# Shaping a nanobody against a UPF0235 protein

The target was UPF0235 protein SAMN02745166_02012, from Verrucomicrobiota.

Target sequence: MNAENLTQLVVRVTPNARKSEILNWGMDEKGRSVLLLKLGAPPVDGKANTELIQFLAKTLGCSKSQITLLRGEGSRQKVLELPQSAYDKLPAVK

Starting nanobody, numbered sequentially rather than by an antibody scheme: EVQLVESGGGLVQPGGSLTLSCAASGFTVSRYVTAWYRQAPGKKRELVAAINFVGVTGYMDSVKGRFTISRDNAKNSVYLQMNSLRAEDTAVYYCARHRPGAGEVDSWGQGTLVTVSS

Modelled complex:
């Protein structure tokens, strides 16, 4: 049984929004593409991280268990790991 | 086979300009982050400029306003326009492709030498 290829996604989150939504792509100082998004959740008690994973799973059509927060648990910029097939569904990715 | 071939390096005087070209093959350049790096003798290779699949660009602070990265999808090529060159811009310049999602380079070109000297 072959595991699906995994890839990393860098995000920058703005919590306390009215609703969760993808804004646009940016770039960080290391040349990584950064997905900018708002989260309809406060930045406390892991609620923003939980909402982030739930929102992406719903938006990209994969399960929450397929999305892993690798870095940035307490930071606005976070690194996630997720299936390549889910990554390919992000806006402007083909 | 993924290949990145740089050209356009040379000797220029301070204040001069050069355009570097990176011809890509084996992949579609508009689907990746492509970047220019440089390495001066005895120094670490450092990121100079990058362009991503939606055309967002980024630059190191010392080149902002002087260098411009661009992409021509029809030619599957990336360019670095370098203006107002300084002696400290002297380096071997490398075209590179980043792995999807990460900032890690997965393919390097052979490099092109830029020498800025009076």
């Amino acid at each position: 049984m072959n595991a699906e290829n995994l890839t990393q996604l860098v995000v920058r989150v703005t919590p306390n929004a009215r609703k969760s939504e993808i804004l646009n792509w940016g770039m960080d100082e290391k040349g990584r593409s950064v997905l900018l998004l708002k989260l309809g959740a406060p930045p406390v008690d892991g609620k923003a991280n939980t909402e982030l994973i739930q929102f992406l799973a719903k938006t990209l059509g994969c399960s929450k268990s397929q999305i892993t927060l690798l870095r940035g648990e307490g930071s606005r910029q976070k690194v996630l790991e997720l299936p390549q097939s889910a990554y390919d569904k992000l806006p402007a990715v083909k | 086979e993924v290949q990145l071939v740089e050209s356009g390096g040379g000797l220029v005087q301070p204040g001069g300009s050069l355009t570097l070209s990176c011809a890509a093959s084996g992949f579609t350049v508009s689907r990746y982050v492509t970047a220019w790096y440089r390495q001066a003798p005895g120094k670490k290779r450092e990121l100079v400029a990058a362009i991503n699949f939606v055309g967002v660009t980024g630059y190191m602070d010392s080149v902002k306003g002087r260098f411009t990265i661009s992409r021509d999808n029809a030619k599957n090529s990336v360019y670095l326009q370098m203006n107002s060159l300084r002696a400290e811009d002297t380096a071997v310049y490398y075209c590179a492709r980043h792995r999807p999602g990460a900032g890690e380079v997965d393919s390097w070109g052979q490099g092109t030498l830029v020498t800025v000297s009076s």

All structures and binding effects here were computed, not measured.

## The CDR loops and target residues T7 and M27

The first design was R31S/G101P. The binder's R31, in CDR1, had no lasting contact, while G101, in CDR3, grazed the target's T7, Q8, V10 and Y87. The pair was predicted to impair binding severely, and no reliable complex emerged. Proline may have distorted CDR3, but neither substitution was tested alone.

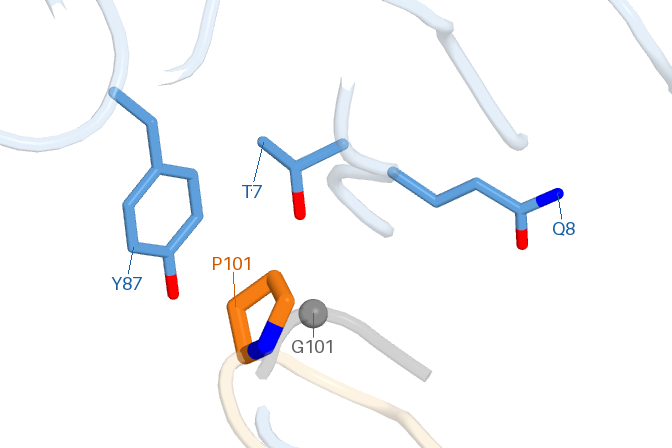
G101P beside target T7, Q8 and Y87, with the old residue in gray, the new in orange and the target's residues in blue. In every panel, a dashed line is a polar contact in that particular model; the text follows the consensus of the predictions, so the two can differ.

G58V replaced a CDR2 glycine that only brushed target M27. It was a better predicted binder. The valine settled against M27, as did the binder's V33, suggesting a snugger hydrophobic surround for the methionine. This design became the template, the base for further substitutions.

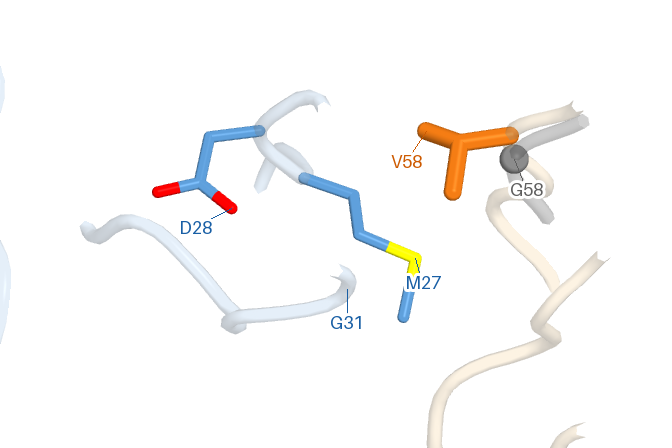
G58V with target M27, D28 and G31.

T57M/P100R changed a CDR2 threonine and a CDR3 proline, which lightly touched target M27 and T7, respectively. Predicted binding was about the same, so neither was kept. M57 found no steady partner, while R100 formed a salt bridge with target D88 and hydrogen-bonded to T7 through its backbone. Target A92 traded the binder's F53 for V54. The contacts did not explain why the new bonds brought no gain.

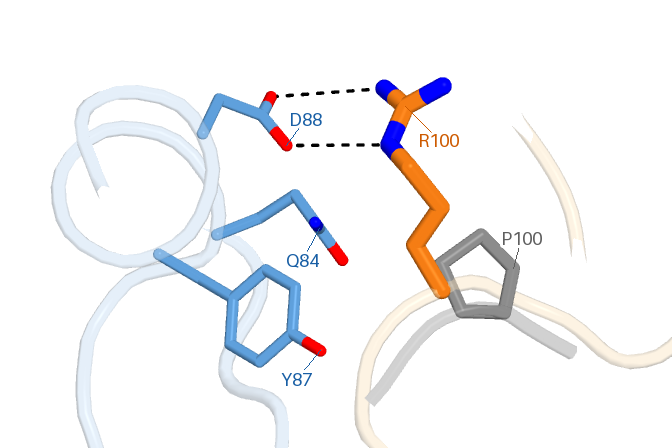
P100R with target Q84, Y87 and D88.

V33T put a hydroxyl on a CDR1 residue that rested against target M27. It made little difference to predicted binding, and V33 stayed. The threonine only skimmed target M27, G31 and S33, and the binder's F53 left S33. New contacts may have compensated: the binder's V54 reached target A92, and both V54 and V56 reached K94.

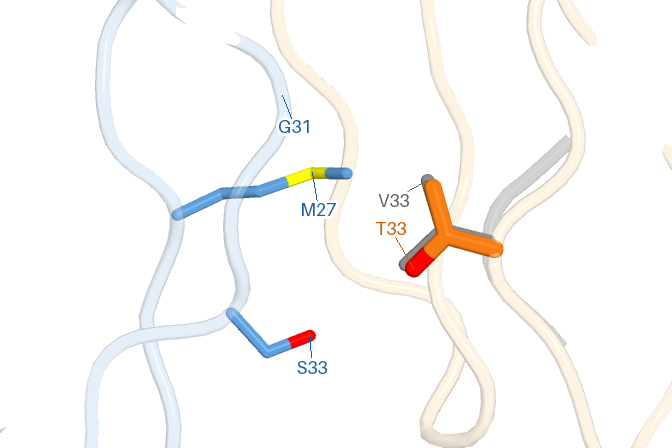
V33T with target M27, G31 and S33.

V58K/G101F altered both the valine against target M27 and the glycine near target T7, Q8, V10 and Y87. The result was a far poorer predicted binder, without a dependable bound structure. A charge beside the methionine or a ring crowding CDR3 could each have been responsible.

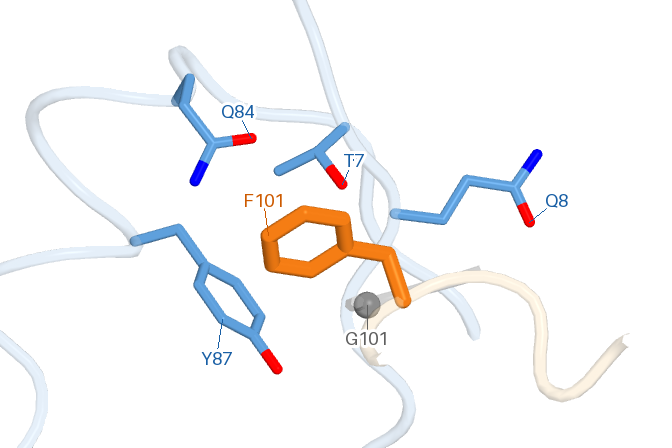
G101F with target T7, Q8, Q84 and Y87.

## CDR1, CDR3 and the ends of the target chain

R31W replaced the CDR1 arginine, which in this template made glancing contact with target V93 and K94. It was predicted to improve binding and joined G58V in the template. The tryptophan lay against K94. Its ring plausibly gave the long, positive lysine a welcoming surface where arginine had offered a like charge.

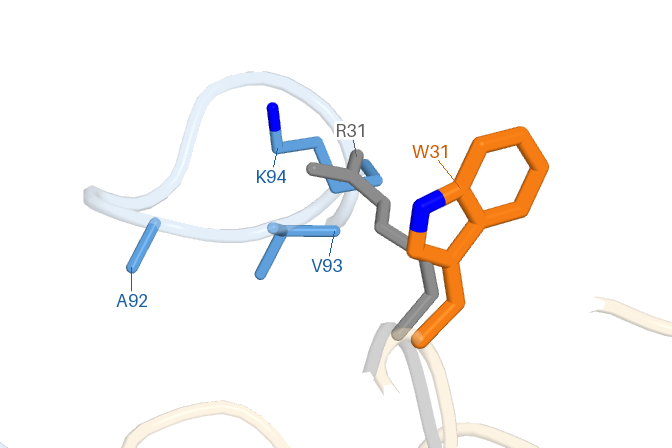
R31W with target A92, V93 and K94.

P100R was then tried alone, replacing the proline that grazed target T7. It was predicted to impair binding and was set aside. The arginine again bonded to target T7 and D88, but the binder's W31 lost target K94, and F53 lost A92. Those losses may have outweighed the new bonds.

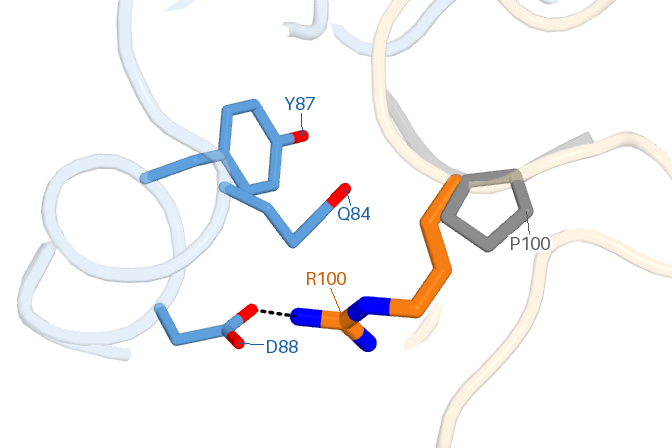
P100R near target Q84, Y87 and D88.

A102G removed the methyl group of a CDR3 alanine that leaned on target Q8. Predicted binding was essentially unchanged, as was the template. The glycine merely brushed target R32, so the alanine's contact probably contributed little.

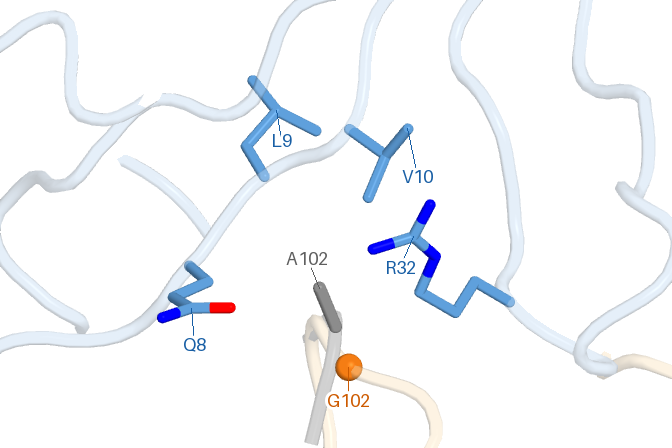
A102G with target Q8, L9, V10 and R32.

## Around target G31 and W25

H98F replaced a CDR3 histidine that sat against target G31 and hydrogen-bonded to its backbone. This was a much poorer predicted binder. Phenylalanine kept the contact but not the bond, probably because its ring has no polar atom to offer the backbone.

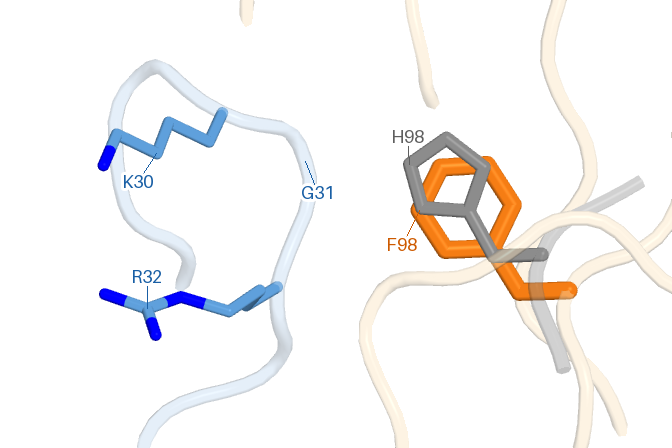
H98F with target K30, G31 and R32.

F53W enlarged a CDR2 ring nestled among target W25, S33, A92 and V93. The substitution was predicted to impair binding. Tryptophan kept the other partners but lost V93, suggesting that the larger ring fitted this mostly nonpolar patch less well.

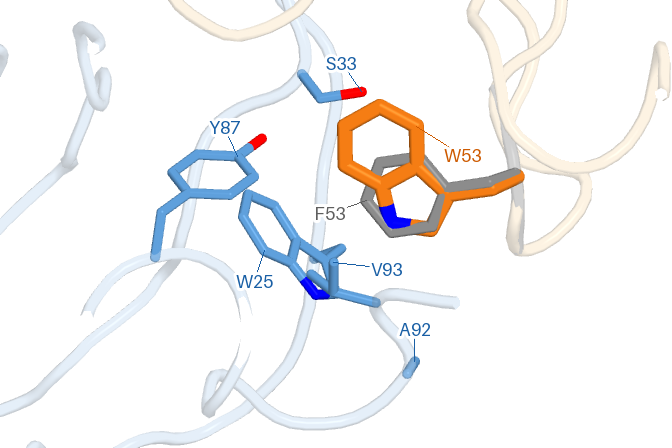
F53W with target W25, S33, Y87, A92 and V93.

H98F/A102G changed the histidine bonded to target G31 together with the alanine on target Q8. It was predicted to impair binding sharply. F98 touched G31 without a hydrogen bond, and G102 had no stable contact. Given the single substitutions, H98F was the likely cause.

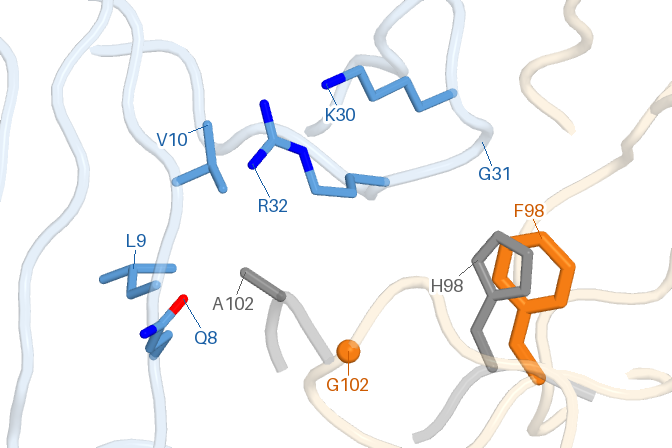
H98F/A102G with target Q8, L9, V10, K30, G31 and R32.

T57M/H98F swapped the same G31-bound histidine along with the threonine at the edge of target M27. It too was a far poorer predicted binder. The G31 bond disappeared, M57 made no lasting contact, and the binder's W31 slipped off target K94. The missing hydrogen bond again seemed the common thread.

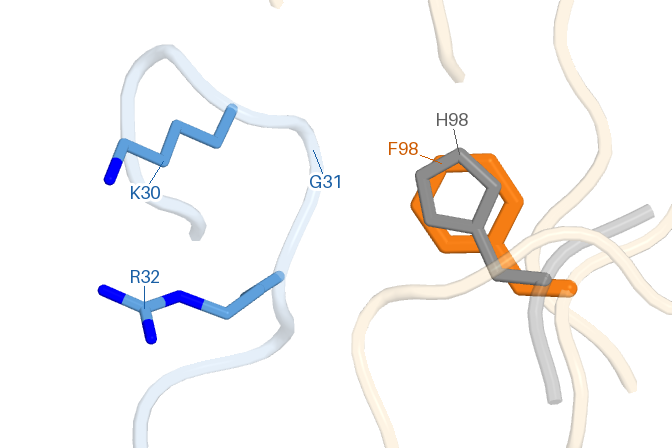
H98F beside target K30, G31 and R32.

F53Y added a hydroxyl to the ring held among target W25, S33, A92 and V93. It was predicted to impair binding greatly. Tyrosine kept W25 and S33 but exchanged A92 and V93 for Y87 and P91, hydrogen-bonding to Y87. The hydroxyl apparently drew the ring out of a better nonpolar fit. The template retained both F53 and H98.

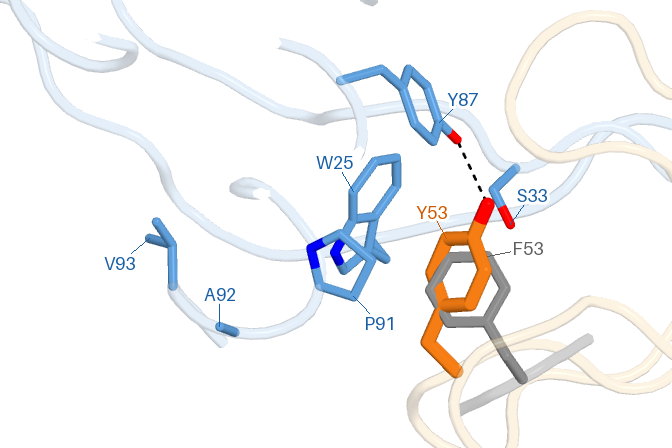
F53Y with target W25, S33, Y87, P91, A92 and V93.

## CDR3 near target D88, and CDR2 near M27

P100R/A102G replaced both the proline skimming target T7 and the alanine against target Q8. The pair was predicted to improve binding, and both entered the template. R100 made its backbone bond to target T7 and its salt bridge with D88, and now also hydrogen-bonded to the backbone of K94. The binder's G102 paired backbone to backbone with target Q8, and R99 bonded to the backbone of target L6. Since neither substitution had helped alone, glycine's flexibility probably let the loop seat the arginine without dislodging W31 or F53.

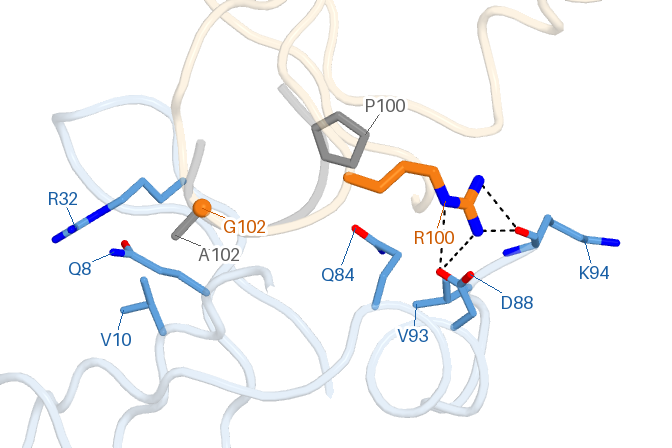
P100R/A102G with target Q8, V10, R32, Q84, D88, V93 and K94.

R100D reversed the charge of the residue linking target T7, D88 and K94. It gave a much poorer predicted binder. Aspartate kept the T7 bond, hydrogen-bonded to Q84, touched Y87 and formed a salt bridge with K94, but it lay close to the negative D88. The binder's R99 and G102 also lost their bonds to target L6 and Q8. Repulsion may have unsettled the loop.

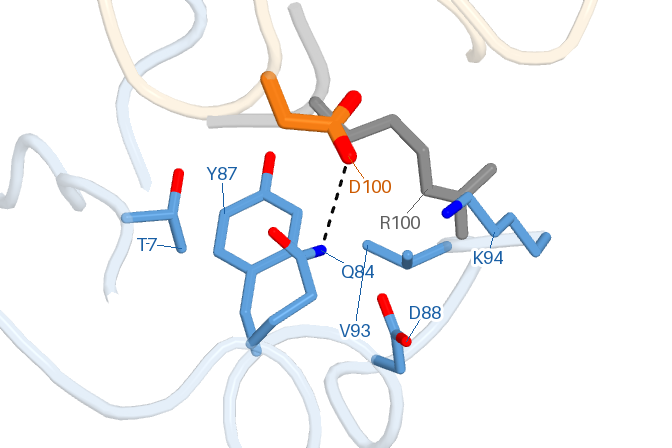
R100D with target T7, Q84, Y87, D88, V93 and K94.

V58Y put a large ring in place of the CDR2 valine on target M27. It was predicted to impair binding, so V58 remained. Tyrosine kept M27 and reached E29, bonding to its backbone, while the binder's A50 and V54 gained target M27 and A92, respectively. However, W31 lost target K94, and F53 lost A92 and V93. The extra bulk may have tilted the nanobody away from the target's tail.

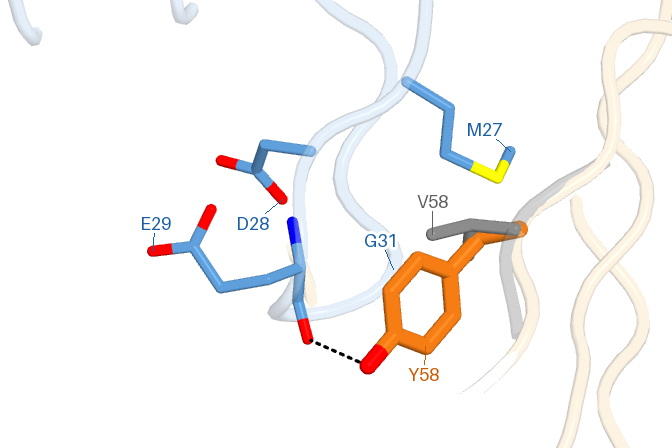
V58Y with target M27, D28, E29 and G31.

## The whole interface

The best design carried R31W/G58V/P100R/A102G and was a far better predicted binder than the starting nanobody.

Final sequence: EVQLVESGGGLVQPGGSLTLSCAASGFTVSWYVTAWYRQAPGKKRELVAAINFVGVTVYMDSVKGRFTISRDNAKNSVYLQMNSLRAEDTAVYYCARHRRGGGEVDSWGQGTLVTVSS

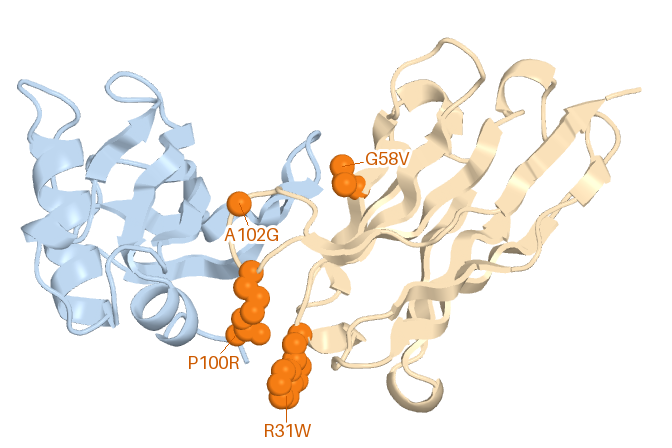
The final complex, with the target in pale blue, the binder in pale orange and side chains that differ from the start as orange spheres.

For this target, the predictions favored a compact hydrophobic residue at binder position 58 against target M27, tryptophan at 31 against K94, and phenylalanine at 53 among W25, S33, A92 and V93. In CDR3, they favored histidine at 98 for its bond to the backbone of target G31, and arginine at 100 facing D88, provided glycine occupied 102.

They disfavored a larger or hydroxylated ring at 53, tyrosine at 58, a nonpolar ring at 98 and a negative charge at 100. Keeping G101 looked prudent, although it was never changed alone. New hydrogen bonds and salt bridges were predicted to help only when the existing contacts with the target's tail survived.